# Designing a minibinder for a TIGR02391 family protein

The target is a TIGR02391 family protein from Actinomycetes.

Target sequence: MIELPPRTAPVRRLSFEGLHPAVAEASADLFADGHFSRAVNEAFKLIEVRVRDLLGSETSGTKLMDEAFGGKAPRLNIPGHEGRSGQDEQTGFHAIFRGAMLGICNPGAHELVVEQDAQEALEYVALASLLHRRLDSSTAES

Starting binder: NDDYDDDTAIIQIEVILFRYRRKLERGTLTKKEKKESKSQVRRLVKKLRESGADPKKLKKVLAETREVFSQ

Here is the predicted structure of the unmutated complex.
Amino acid sequence: MIELPPRTAPVRRLSFEGLHPAVAEASADLFADGHFSRAVNEAFKLIEVRVRDLLGSETSGTKLMDEAFGGKAPRLNIPGHEGRSGQDEQTGFHAIFRGAMLGICNPGAHELVVEQDAQEALEYVALASLLHRRLDSSTAES
Amino acid sequence: NDDYDDDTAIIQIEVILFRYRRKLERGTLTKKEKKESKSQVRRLVKKLRESGADPKKLKKVLAETREVFSQ
């Protein structure tokens, strides 16, 4: 491990400021009250709700993400580059959305987030923020 | 210090202040919520003082608190 010299300016800290508004709606109250694992879970549950609403689906979890983003003709398309790079972006975000439902939003979310670790909880909600932004930019296919 | 580290308390204060500003800007911050937010921050600051938190970090979060609650 290489020790870096001290910085001359303060390092910017991760915060709710500038994160997607849906994260604040889902989780800011719980986070403010010290319920960090629940705050993380609610931010990711809202992703699931948004995807379900966009599709008009009755599925949930990983099945919902496969229905939304998977296959040769996905129902929700993540905006990206044309051609092969855009296809890779779609496949990659499909895997990310699917993994978030499996690994973060499932029962037992406490196993992934330390209840007394607000810094790690912020990192999780920042990931949720990115996914909410990807949903904002996504386009639905019939 | 004990089971609740100083960085977690500082981050929690910052989120309370974020929620306060956001509701104030939206016109949805009630008198009850103002009082509750100030009480929450006061309790967390007390914990930071009792734990012997880094004076520089404490000074910074108190300055931010004063700025937000003065609005």

All structures and binding effects described here are computed predictions, not laboratory measurements.

## Round 1

In the binder's first helix, I11 rests against target A118, Q119 and L122, and F18 against target F16, E17 and A24. Binder R22 and R26 form salt bridges with target E25. What do I11V, F18V, R22H and R26M do together?

Result: They are predicted to be deleterious, so the starting design stays. No reliable pose emerges. Smaller hydrophobic side chains and lost positive charges could both contribute.

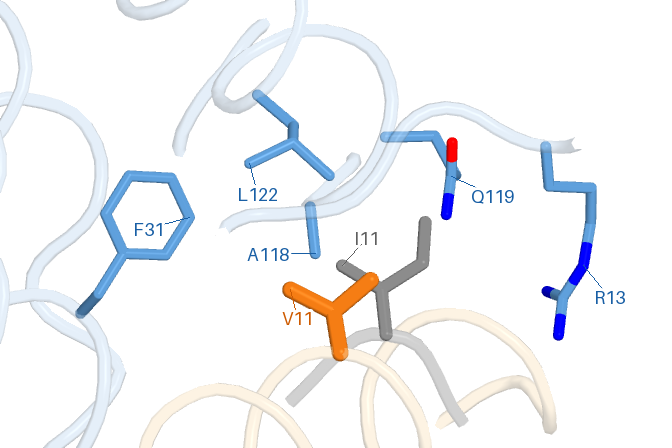
I11V near target A118, Q119 and L122, with the old side chain gray, the new one orange and target residues blue. These views use one predicted model apiece and draw its polar contacts as dashes; the text goes by what most predictions agree on, which may be fewer bonds.

## Round 2

Near the binder's N-terminus, D3 has no steady partner and Y4 lies against target Q116. How do D3E and Y4R fare?

Result: A predicted gain makes this the best design so far. E3 remains free, while R4 lies against target D117. Arginine may suit that acidic neighbor, although no salt bridge appears.

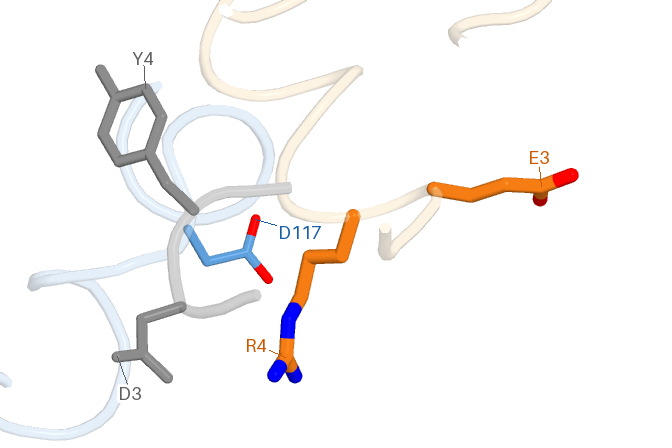
Y4R and D3E with target D117, the two designs superimposed.

## Round 3

Binder T8 touches target F36 and A118 and hydrogen-bonds to the A118 backbone. K56, in the binder's third helix, has no steady partner. What follows from T8N and K56E?

Result: The pair is predicted to be neutral and is not kept. N8 retains those contacts and also bonds to the target Q116 backbone, while E56 stays free. Binder R19 loses its salt bridge to target D33 and some packing, perhaps offsetting the extra bond.

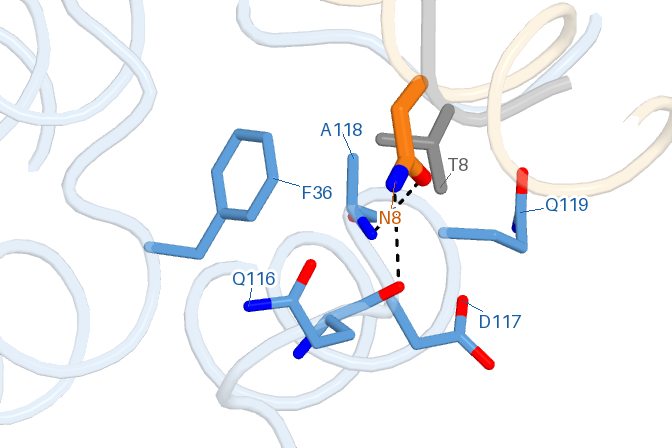
T8N beside target F36, Q116 and A118.

## Round 4

Binder I11 sits against target F31, A118 and Q119, and binder V15 against target F16, F31 and A32. What is the effect of I11L with V15I?

Result: The predicted loss is large, with no dependable pose, and both are dropped. Isoleucine's extra carbon may crowd position 15, though this pair cannot separate the two changes.

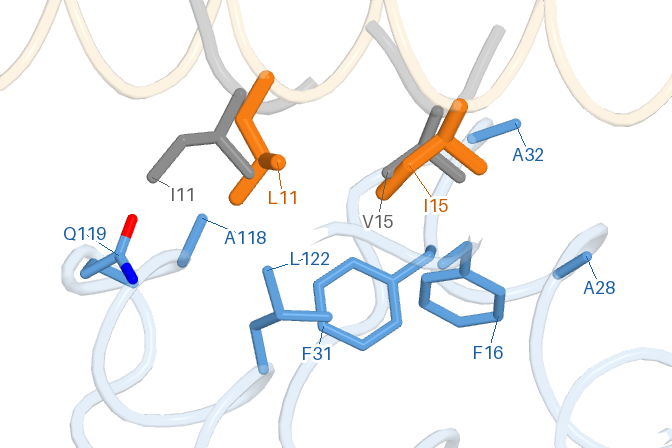
V15I and I11L near target F16, F31, A32 and A118.

## Round 5

Binder Q12 hydrogen-bonds to the target A32 backbone, while binder R22 touches target A24 and pairs with E25. How does the design respond to Q12S and R22Y?

Result: The changes are predicted to be strongly deleterious and are discarded. The binder cannot be placed confidently. Serine may be too short to reach the target, and tyrosine cannot form the salt bridge.

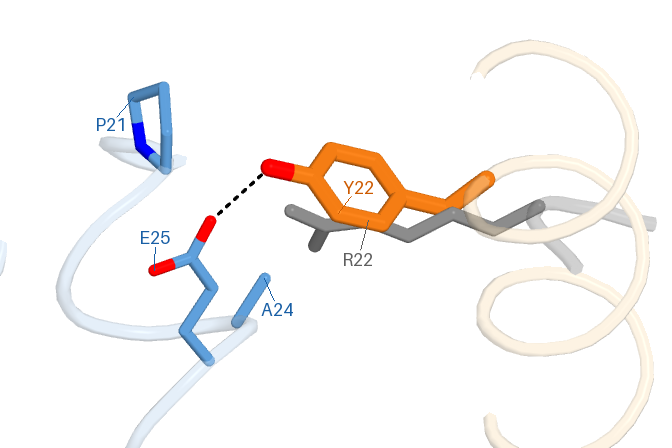
R22Y near target P21, A24 and E25.

## Round 6

Binder F18 covers target F16, E17, A24 and A28, and binder R26 pairs with target E25. What do F18Y and R26I bring?

Result: They bring a predicted loss and are not kept. Y18 retains every partner but A28, and I26 has none. The added hydroxyl may fit poorly, or the missing salt bridge may matter. Binder R19 also loses contacts, but it did so in neutral round 3.

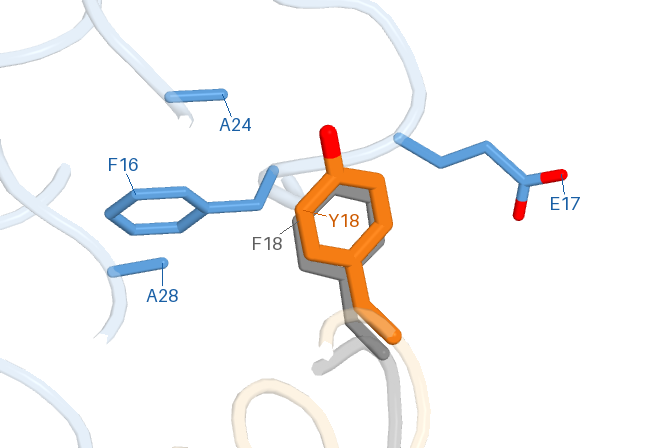
F18Y with target F16, E17, A24 and A28.

## Round 7

With binder F18 and R26 still making those contacts, what happens with F18M and R26T?

Result: A large predicted loss rules the pair out. M18 reaches only target F16 and E17, and T26 has no steady partner. Binder R22 gains a bond to the target E17 backbone. Since this round and the last both remove the same salt bridge, the greater loss suggests that a ring fills site 18 better than a flexible chain.

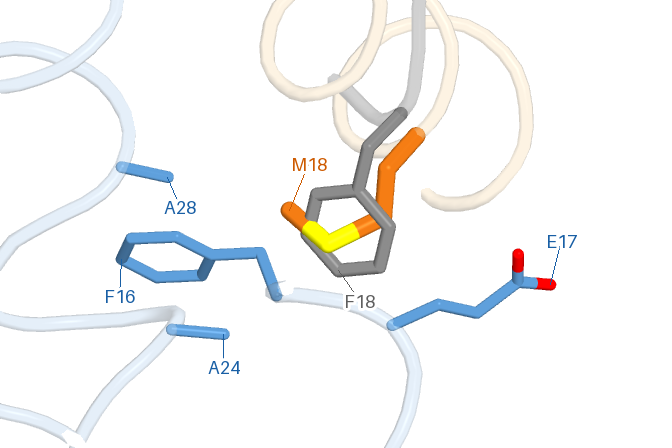
F18M with target F16, E17, A24 and A28.

## Round 8

Binder R4 touches target D117, and binder E14 pairs with target R13. Binder I11 and F18 lie against the patches around target F31 and F16, respectively. How do R4D, I11S, E14Q and F18Y fare?

Result: The set is predicted to be strongly deleterious, yields no trustworthy pose and is dropped. Possible causes include an acid facing target D117, lost hydrophobic packing at 11 and the broken salt bridge.

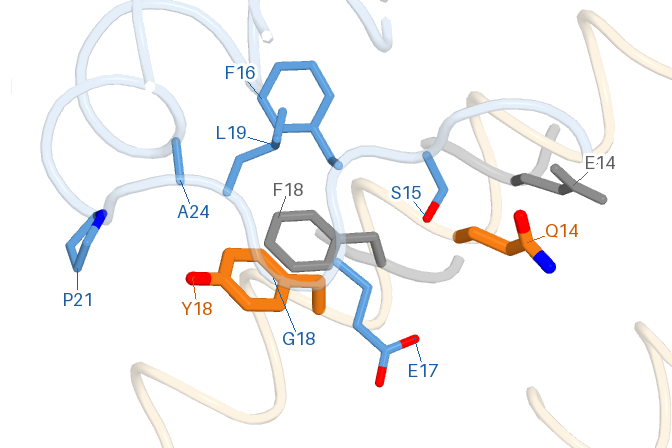
F18Y and E14Q near target S15, F16, E17 and A24.

## Round 9

Binder D6 makes no steady contact, while binder V15 nestles against target F16, F31 and A32. What comes of D6N and V15T?

Result: The pair is predicted to be beneficial and is carried forward. N6 stays free, and T15, close to valine in shape, keeps the same partners. The contacts do not explain the gain, though removing a negative charge might help near a largely acidic site.

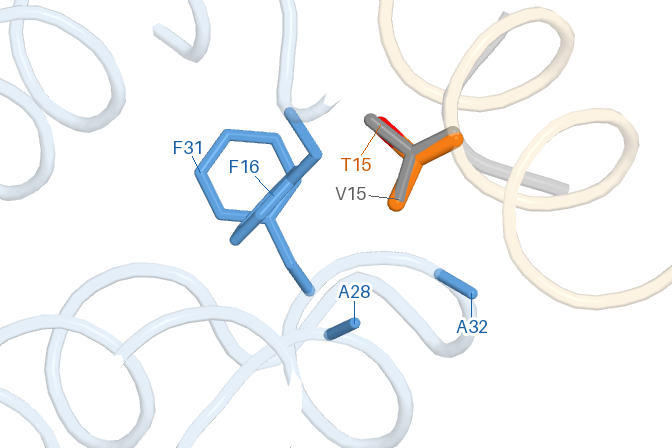
V15T beside target F16, A28, F31 and A32.

## Round 10

Binder E14 now only grazes target R13, and binder R22 pairs with target E25. What is the effect of E14D and R22I?

Result: The predicted loss is large, so neither is kept. I22 has no steady partner, although D14 forms a salt bridge with target R13 and binder R4 forms one with target D117. Losing the arginine at 22 is the likelier cause, and the new pairs do not appear to compensate.

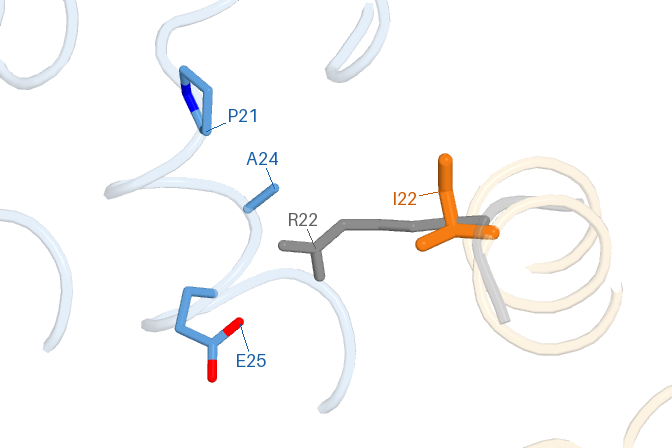
R22I near target P21, A24 and E25.

## Round 11

Binder T8 contacts target F36 and A118, Q12 bonds to the target A32 backbone, and R19 pairs with target D29 and D33. Q40, in the binder's second helix, hydrogen-bonds to target D33. What do T8N, Q12M, R19I and Q40K do?

Result: Together they give a predicted gain and become the best design so far. N8 adds a bond to the target Q116 backbone, M12 lies across target D33, G34 and F36, and I19 meets target A28 and D29. K40 takes over the salt bridge to target D33. Added hydrophobic contact with a preserved charge pair may explain the gain, but no single change can be credited.

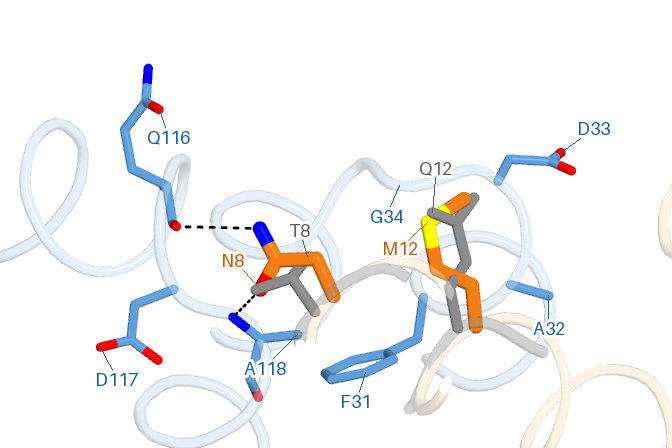
T8N and Q12M near target D33, G34, Q116 and A118.

## Round 12

Binder N8 bonds to the backbone of target Q116 and A118, and I11 touches target F31, A118 and Q119. Binder R21 pairs with target E17, while R22 brushes target A24 and E25. How do N8Y, I11V, R21Y and R22Y fare?

Result: They are predicted to be strongly deleterious and are set aside. No convincing pose is found. Tyrosine may be too bulky at 8, valine offers less packing, and two positive charges vanish from beside target glutamates.

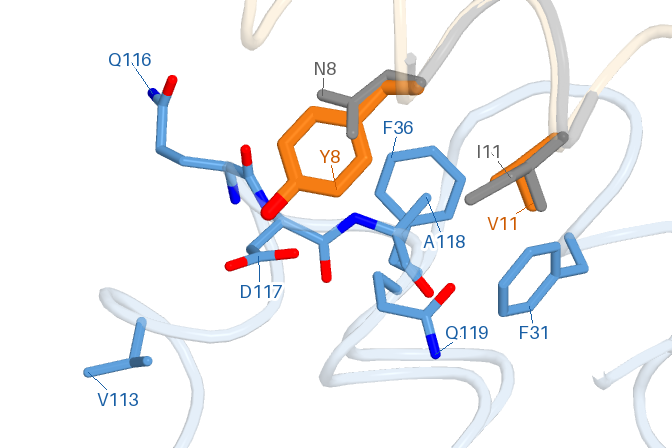
N8Y and I11V near target F31, F36, Q116 and A118, the two designs superimposed.

## Round 13

Binder R4 rests on target D117, and binder F18 on target F16, E17 and A24. What follows from R4Y and F18D?

Result: A large predicted loss leaves the best design so far unchanged. Y4 still touches target D117, but D18 gives up the ring's packing and puts a negative charge near target E17. Position 18 is therefore the more plausible cause.

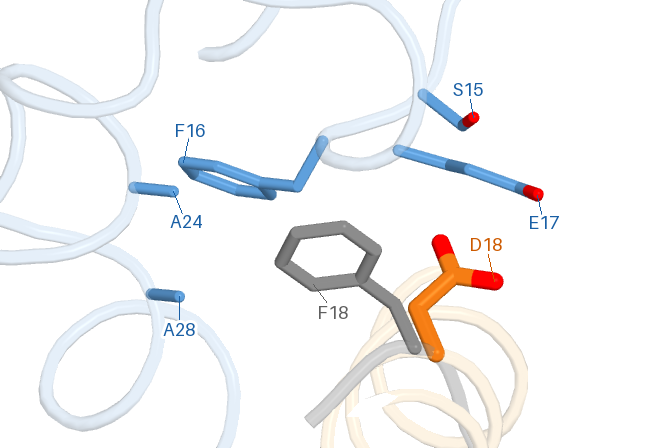
F18D near target F16, E17 and A24.

## Round 14

Binder I10 makes only glancing contact with target R13, while binder I11 sits against target F31, A118 and Q119. What do I10T and I11L bring?

Result: They are predicted to be beneficial, and both are kept. T10 has no steady partner and L11 retains all three, so the contacts leave the gain unexplained. Leucine is tolerated here, which points toward V15I as the problem in round 4, although the surrounding sequence has since changed.

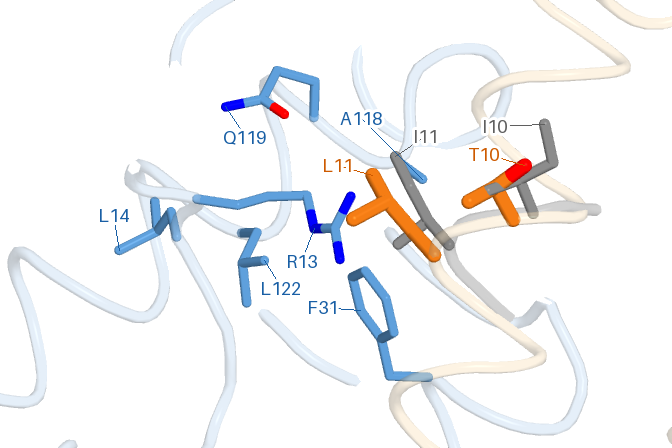
I11L and I10T near target R13, F31, A118 and Q119.

## Round 15

Binder N1 has no steady partner, and K60, in the binder's third helix, lies near the similarly charged target R13. What is the effect of N1S and K60A?

Result: The prediction is neutral, and neither is carried forward. S1 and A60 make no steady contacts. The two positive charges probably repel each other too weakly to matter.

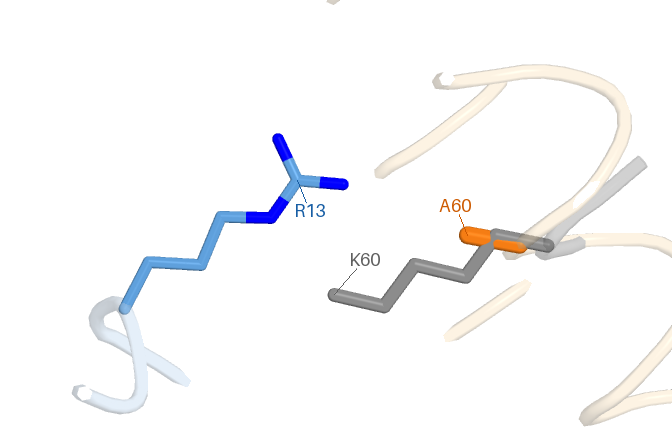
K60A near target R13.

## Round 16

Binder T15 fits among target F16, A28, F31 and A32, and binder I19 touches target A28 and D29. How do T15F and I19Y fare?

Result: A large predicted loss, with no reliable pose, excludes both. The rings probably need more room than exists where the binder helix runs close to the target's alanines.

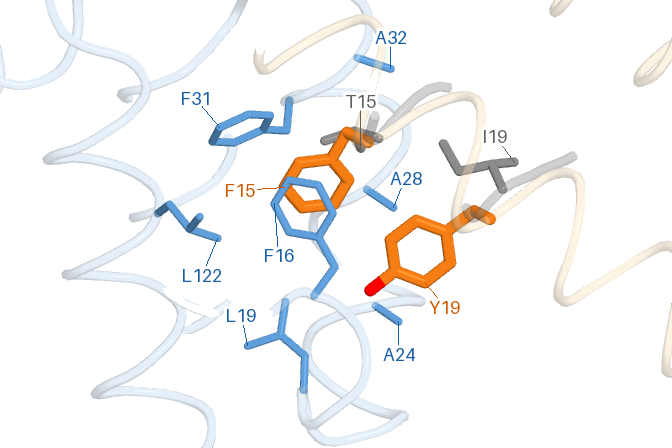
T15F and I19Y near target F16, A28, F31 and A32.

## What the target wants

The best design overall comes from round 14 and shows a large predicted gain over the start, with a confidently modelled interface. It carries D3E, Y4R, D6N, T8N, I10T, I11L, Q12M, V15T, R19I and Q40K.

Final binder: NDERDNDNATLMIETILFIYRRKLERGTLTKKEKKESKSKVRRLVKKLRESGADPKKLKKVLAETREVFSQ

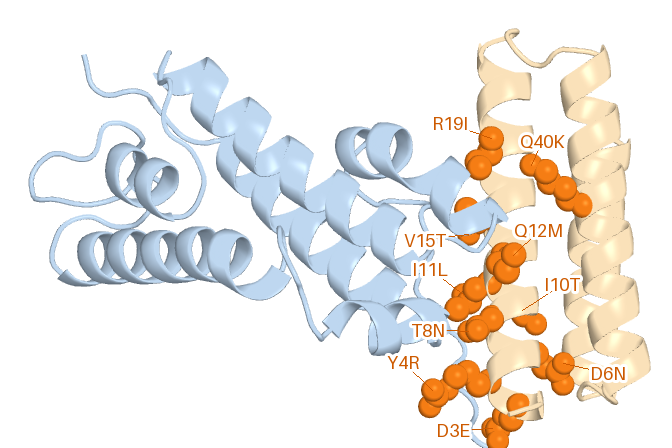
The final complex, with the target pale blue, the binder pale orange and side chains that differ from the start as orange spheres.

The binder's first helix carries most of the interface. The predictions favor leucine or isoleucine at 11 against target F31 and A118, a small threonine or valine at 15, and phenylalanine at 18 against target F16 and A24. As a group, they also favor asparagine at 8 for backbone bonds, methionine at 12, isoleucine at 19 and lysine at 40 facing target D33.

Around this core, the predictions favor complementary charges: arginines at binder 4, 21, 22 and 26 near target D117, E17 and E25, and glutamate at binder 14 near target R13.

Because changes came in groups, the cautions are inferences. The predictions argue against shrinking binder position 11, enlarging 15, replacing F18, placing aromatic rings at 8 or 19, and removing the arginines that face target E25.